Side-chain chemistry at an antibody interface with segregation and condensation protein B

The site considered here on segregation and condensation protein B, from Bacilli, mixes acidic and hydrophobic side chains on a largely helical surface. A binder must cover the nonpolar patches without stripping water from nearby carboxylates and leaving them unpaired. All structures and binding effects described here are inferred by computation rather than observed.

The target sequence is: MFEVDGVSYTLKFNKQKLKTIELTANTSVVGEITKNNGILRYSLIEQLFSFGLVEEKTNEAVKQKKALELFEGVVEENGLISLNMAIIEKLQDDLGFMFR

The starting antibody Fv is: VH: QVQLVQSGAEVKKPGSSVKVSCKASGGTISLAFIHWVRQAPGQGLEWMGIILVFARSPYYNQRFKGRVTITADESTSTAYMELSSLRSEDTAVYYCARAVKNDDGPRLIAVWGQGTLVTVSS VL: DIVMTQTPLSLSVTPGQPASISCRSSQSPKKYRSNYTLHWYLQKPGQSPQLLIYEVSNRFSGVPDRFSGSGSGTDFTLKISRVEAEDVGVYYCMQRVGADRTFGQGTKLEIK

The two are predicted to dock like this:
Amino acid sequence: MFEVDGVSYTLKFNKQKLKTIELTANTSVVGEITKNNGILRYSLIEQLFSFGLVEEKTNEAVKQKKALELFEGVVEENGLISLNMAIIEKLQDDLGFMFR
Amino acid sequence: QVQLVQSGAEVKKPGSSVKVSCKASGGTISLAFIHWVRQAPGQGLEWMGIILVFARSPYYNQRFKGRVTITADESTSTAYMELSSLRSEDTAVYYCARAVKNDDGPRLIAVWGQGTLVTVSS
Amino acid sequence: DIVMTQTPLSLSVTPGQPASISCRSSQSPKKYRSNYTLHWYLQKPGQSPQLLIYEVSNRFSGVPDRFSGSGSGTDFTLKISRVEAEDVGVYYCMQRVGADRTFGQGTKLEIK
């Protein structure tokens, strides 16, 4: 979760978002996690962030152009490794039953 | 209730390695995040790293410069921390701790092992 | 690397009196980071640490309401409204930044 210009954002995942991401990236998210000890390729991190991003108060999806802008800012200030970890945490929180 | 039980105290020589175990009793660690924290005698707490057990995803405090390795064995419900190239300043009590999610709240480090004293001396 | 600086490093308090412990992060506020990833722990003599306050101001389960946390940005405070004998120990703040966690150096609370 982070705040920009008074707006709080977070990541939220569900089965529909996961399906869209996997079709778009032509890969299995769970497969990438388990195969590489949770180290995700850059393009998959970007897709997971962009599709997972919501405004916290409204739970509304963030439009693609804005989501990519926020992605660049988050990576620049926090680093890719930190975002990779946060994404896996949220995937496990929201879809944990699918990982076991 | 899930408890974390750590391996016993160890005495090591400089330059060697130590591997401390942390076994969960009363449950599985499959969906757990396991932290390792150490405390030198008379000193404060120092975070060493975490493993997201399902993903086998370890993340380390860079102060250890690759000397720490954190792993887990789901089949035995045991996490491990290995510290290599030991020095006298690595003498400390080493704790494992479990982070779990409360319902819809954040993950919280709420369950700690009893600690393992590792003494590094010539 | 961030540094969490606690003040005071020790304090002695008469039972029934208040106590206040400060924690300052060396990390500057950032546009894309959460400033409420700060937590407080108590380590009683001879025991493993225990969680008191999470995310600045939320009491963990079983923690008495005489404990409260506040703060924002880089400055955070733990308060005990009326110190009791069972409150003796070392208090640590801890901040998560990305994948990293950093503890303060600790504040030892003693009873006069």

Numbering is sequential along each chain. Initially, the heavy-chain loops lie mainly over the target helix bearing M85, E89 and D93, while the first light-chain loop meets the region around target V4 and E77. Each mutant is made from and compared with the current lead, at first the starting design.

With heavy-chain R to I at position 56, the complex is predicted to be far less tight than with the current lead. The arginine only grazes target N37, and the mutant cannot be placed on the target with confidence. So slight a contact does not explain so large a loss.

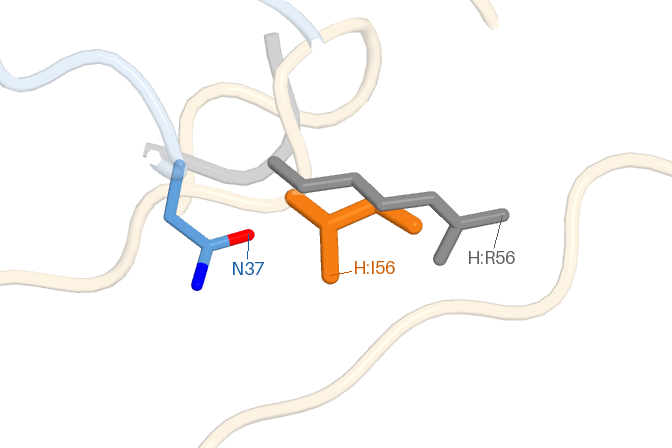
Heavy-chain R to I at position 56 beside target N37, with the old side chain gray, the new one orange and the target blue. Here and below, any dashes link polar atoms that lie close in one sampled model; the discussion ignores those that don't recur across predictions.

Carrying heavy-chain F to R at position 33, the antibody is predicted to bind more strongly. The phenylalanine rests against target E89 and Q92. Arginine still lies against E89, but adds salt bridges to target E89 and D93 and hydrogen bonds to Q92 and the E89 backbone, which plausibly suits this polar patch better. This mutant becomes the current lead.

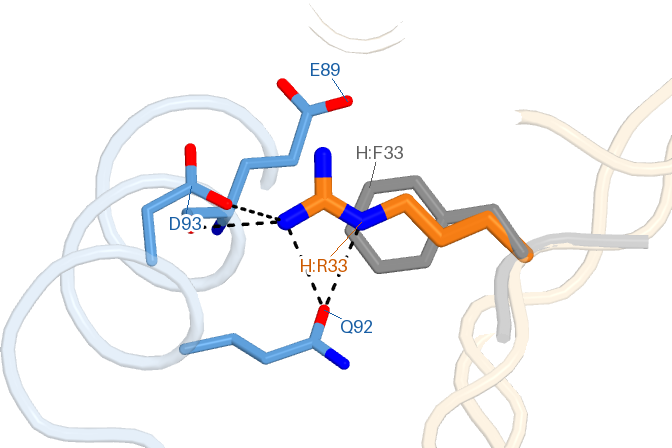
Heavy-chain F to R at position 33, with target E89, Q92 and D93.

Light-chain K to D at position 31 gives a much worse predicted binder. The lysine lies against target V4 and hydrogen bonds through its backbone to target E77, whereas aspartate only brushes target M1 and F2. Neighbouring light-chain Y32 also loses target V4 and L70, suggesting that a negative charge near this acidic surface displaces the loop.

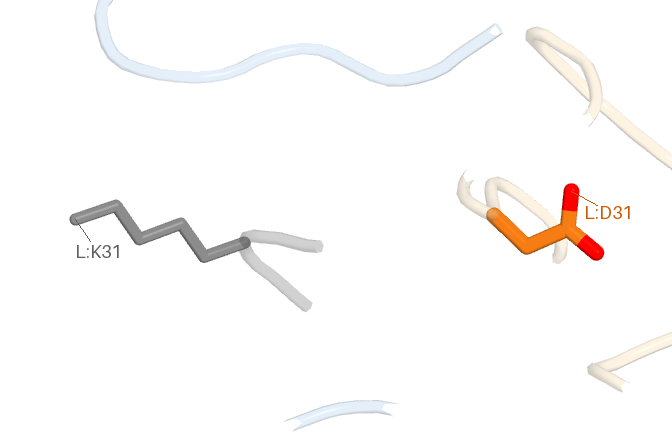
Light-chain K to D at position 31, with the old binder laid onto the new pose.

The complex with heavy-chain R to Y at position 33 is modelled as about as tight as that of the current lead. Tyrosine keeps the packing against target E89 but none of the arginine's polar bonds. New interactions elsewhere, including a salt bridge from light-chain R33 to target E3, may compensate. The lead keeps its arginine.

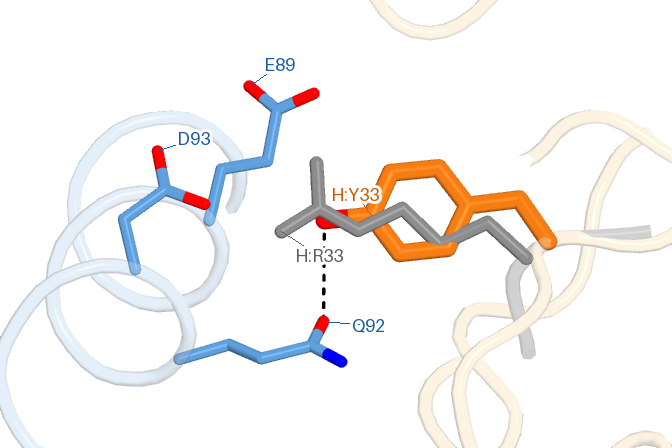
Heavy-chain R to Y at position 33, with target E89, Q92 and D93.

Bearing heavy-chain S to L at position 57, the antibody is expected to be a stronger binder. Serine hydrogen bonds to the backbone of target N37 and G38, while leucine settles against target G38 and M85. That methionine also gains light-chain A99 as a partner and loses heavy-chain I50. Covering nonpolar surface appears to outweigh the lost hydrogen bonds, and the substitution is carried forward.

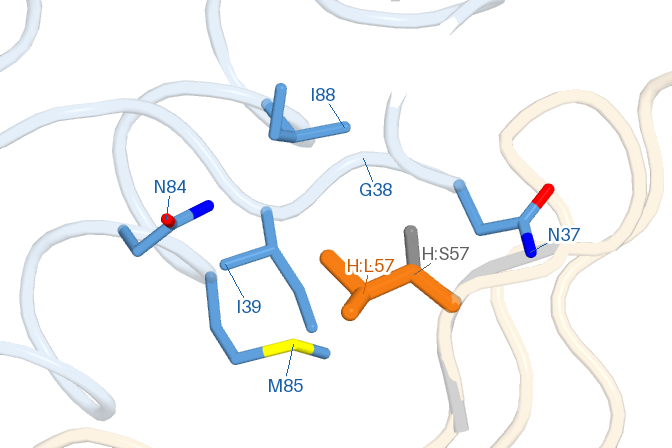
Heavy-chain S to L at position 57, with target N37, G38, M85 and I88.

Heavy-chain F to L at position 54 is computed to weaken binding. The ring spans target I88, Q92 and F99, but leucine no longer reaches I88, and heavy-chain R33 loses its hydrogen bond to target Q92. Hydrophobicity alone seems insufficient without the breadth of the ring.

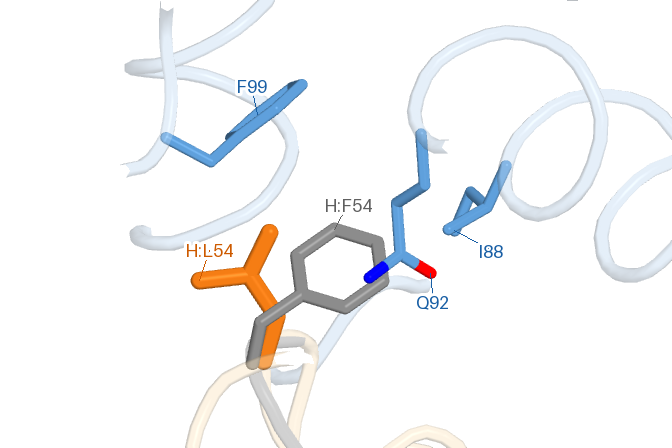
Heavy-chain F to L at position 54, with target I88, Q92 and F99.

With heavy-chain R to I at position 33, the predicted complex is less tight. The arginine's bonds to target E89, Q92 and D93 give way to glancing contact, and heavy-chain F54 moves from target I88 and Q92 toward target V30, I33 and T34. A short, branched hydrocarbon probably lacks both the reach and the polarity for this patch.

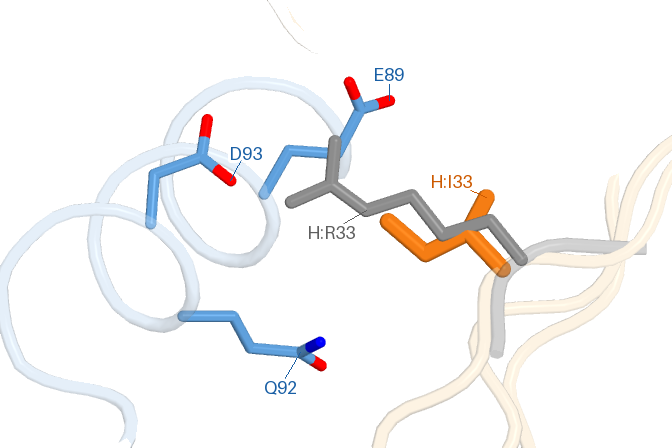
Heavy-chain R to I at position 33, with target E89, Q92 and D93.

Carrying light-chain R to K at position 96, the antibody is predicted to bind much as the current lead does. Either side chain forms a salt bridge with target E89, so an amine apparently serves here as well as a guanidinium group. The substitution is not retained.

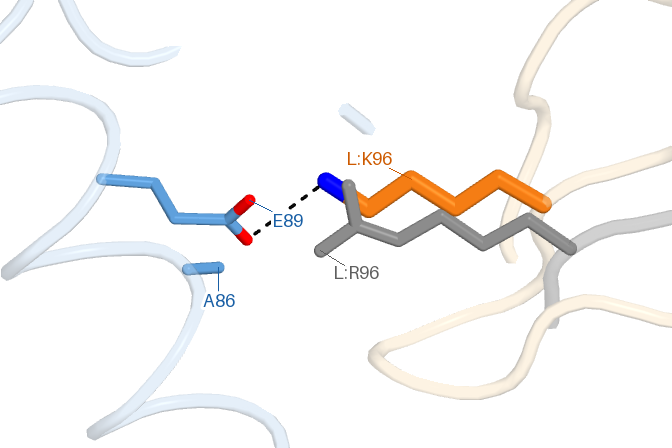
Light-chain R to K at position 96, with target A86 and E89.

Heavy-chain I to T at position 50 yields a far worse binder by prediction. Isoleucine makes only marginal contact with target M85 and E89, and threonine actually fits more closely against M85. However, heavy-chain R33 loses its packing and hydrogen bond with target E89, and heavy-chain L31 its backbone bond to target Q92. The isoleucine may therefore act indirectly, by supporting the adjacent loop.

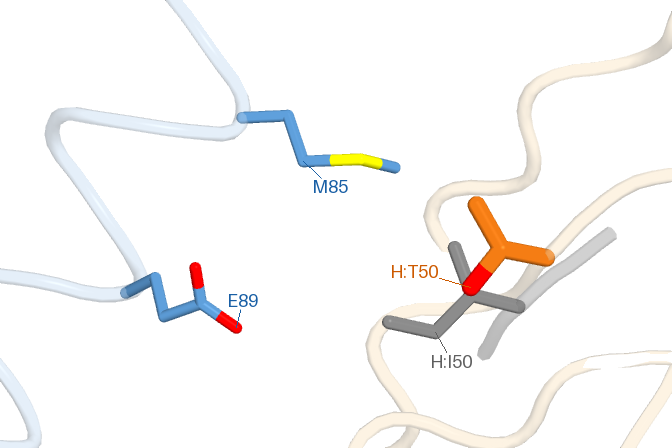
Heavy-chain I to T at position 50, with target M85 and E89.

The complex with light-chain K to S at position 30 is computed to be weaker than that of the current lead. Lysine lies along target E77, whereas serine merely skims target M1. The binder shifts, and light-chain Y32 leaves target V4, L70 and G73. The long cationic side chain may help hold this loop in register.

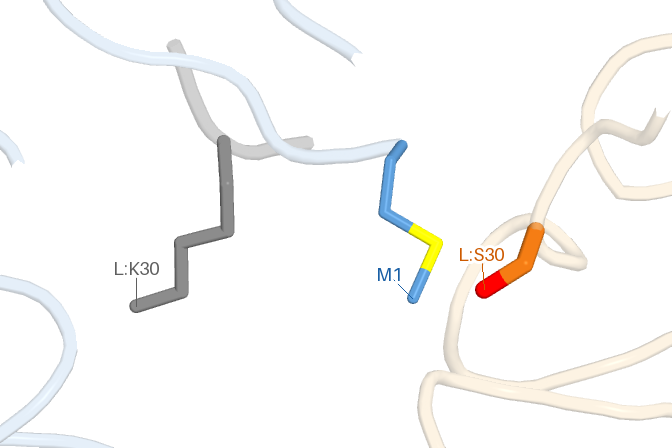
Light-chain K to S at position 30 near target M1, with the old binder laid onto the new pose.

Bearing heavy-chain F to R at position 54, the antibody is expected to bind more weakly. Arginine contacts target F99 and R100 and hydrogen bonds to the F99 backbone, but gives up target I88 and Q92. Leucine also loses I88, which suggests that the ring is valuable for bridging that residue and F99.

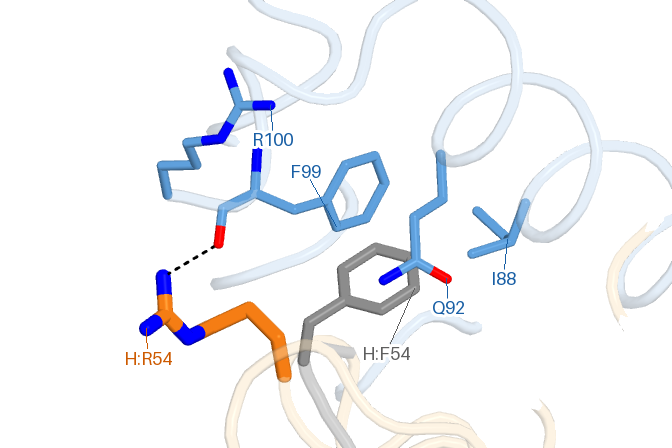
Heavy-chain F to R at position 54, with target I88, Q92, F99 and R100.

Heavy-chain L to F at position 31 is predicted to be roughly neutral. The backbone hydrogen bond to target Q92 persists, while the side chain exchanges target F99 for R100. The larger hydrophobic group seems to offer no net advantage, and the lead is unchanged.

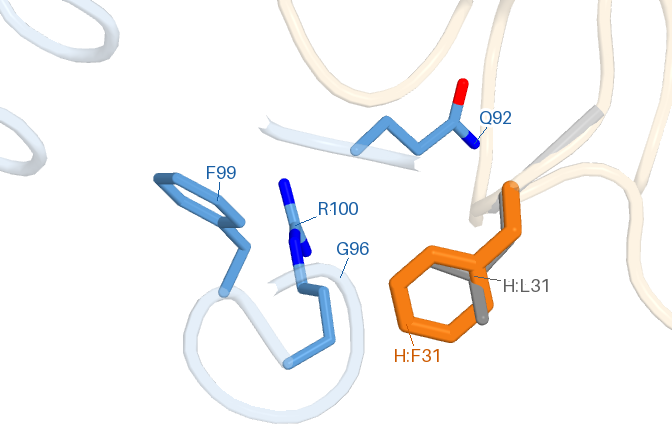
Heavy-chain L to F at position 31, with target Q92, F99 and R100.

With light-chain R to N at position 101, the modelled complex is about as tight as before. The arginine's salt bridge to target E89 disappears, and asparagine finds no lasting contact. That bridge may be redundant, since heavy-chain R33 and light-chain R96 also engage the same glutamate. The substitution is not adopted.

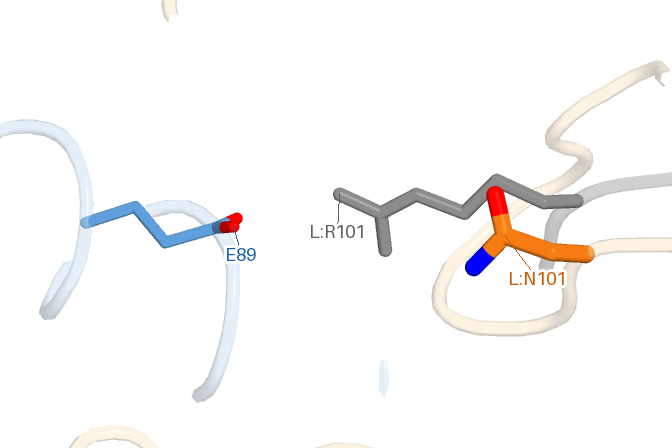
Light-chain R to N at position 101, with target E89.

Carrying light-chain Y to F at position 32, the antibody is expected to bind about as well as the current lead. Phenylalanine keeps the contacts with target V4, L70, G73, V74 and E77 and adds target F2, although its backbone no longer bonds to target E77 and N78. The ring appears to matter more than the hydroxyl. Tyrosine stays in the lead.

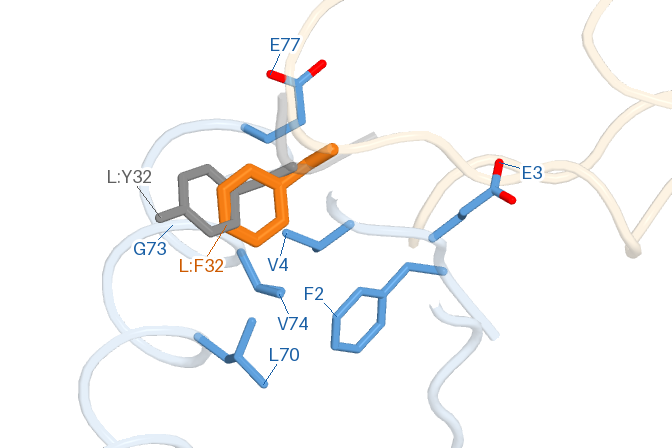
Light-chain Y to F at position 32, with target F2, V4, L70, G73, V74 and E77.

Heavy-chain R to K at position 33 gives a far worse computed binder. Lysine forms salt bridges with target E89 and D93 but lacks the hydrogen bonds to Q92 and the E89 backbone. Light-chain Y32 and A99 also lose backbone bonds to target E77 and S82, respectively. Charge alone seems inadequate, though the local contacts do not explain why lysine fares so badly when tyrosine is tolerated.

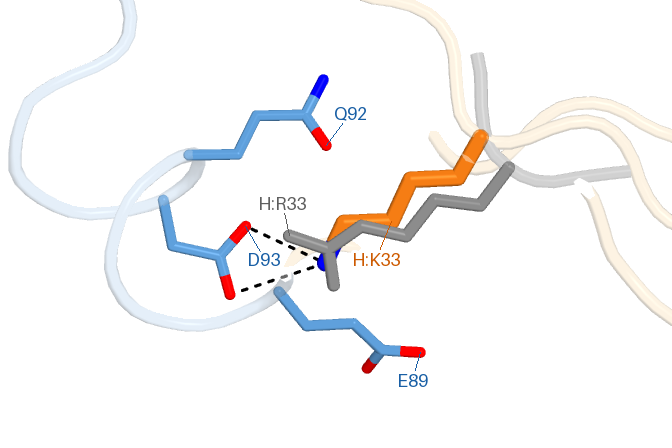
Heavy-chain R to K at position 33, with target E89, Q92 and D93.

The complex with heavy-chain L to D at position 31 is predicted to be tighter than that of the current lead. Aspartate keeps the backbone bond to target Q92 and relinquishes target F99. Elsewhere, heavy-chain L57 reaches target I88, and light-chain N35 bonds to the backbone of target M1. The aspartate gains no contact itself, so the benefit may come from better solvation or a small adjustment in fit. The substitution is kept.

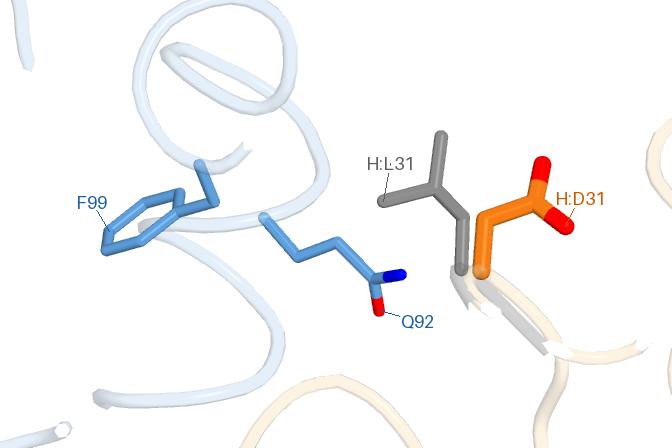
Heavy-chain L to D at position 31, with target Q92 and F99.

The best design of the series thus combines three heavy-chain substitutions: L to D at position 31, F to R at position 33 and S to L at position 57. Its interface is modelled with confidence, and its predicted binding is far stronger than that of the start.

Its sequence is: VH: QVQLVQSGAEVKKPGSSVKVSCKASGGTISDARIHWVRQAPGQGLEWMGIILVFARLPYYNQRFKGRVTITADESTSTAYMELSSLRSEDTAVYYCARAVKNDDGPRLIAVWGQGTLVTVSS VL: DIVMTQTPLSLSVTPGQPASISCRSSQSPKKYRSNYTLHWYLQKPGQSPQLLIYEVSNRFSGVPDRFSGSGSGTDFTLKISRVEAEDVGVYYCMQRVGADRTFGQGTKLEIK

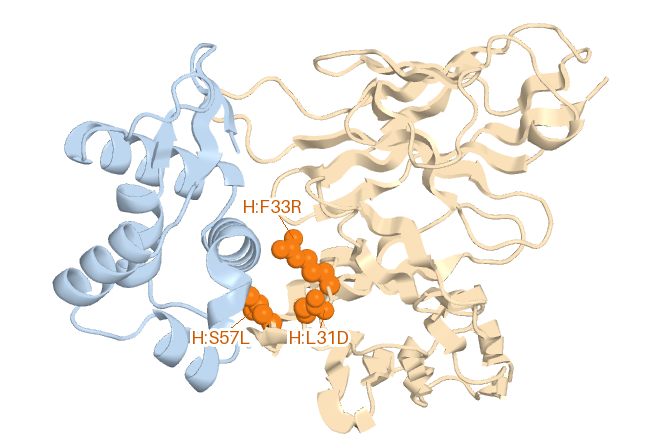
The whole final complex, with the target pale blue, the binder pale orange and the side chains that differ from the start as orange spheres.

Taken together, the predictions favor polar partners for target E89, Q92 and D93, flanked by hydrophobic cover. Arginine at heavy-chain position 33 engages that polar patch, supported by heavy-chain R107 and either arginine or lysine at light-chain position 96. Tyrosine is a comparable alternative at heavy-chain position 33, whereas phenylalanine, isoleucine and especially lysine are disfavored. Heavy-chain L57 and F54 suit the nonpolar surface of target M85, I88 and F99, and either tyrosine or phenylalanine at light-chain position 32 suits target V4, L70 and V74. Heavy-chain position 31 bonds through its backbone, with aspartate preferred to the hydrophobic residues tried.

The predictions also favor keeping light-chain K30 and K31 near target E77, and heavy-chain I50 and R56 even where their direct contacts look slight. They argue against shortening or reversing the charge of those lysines, replacing the heavy-chain F54 ring with leucine or arginine, and assuming that a preserved charge means preserved binding.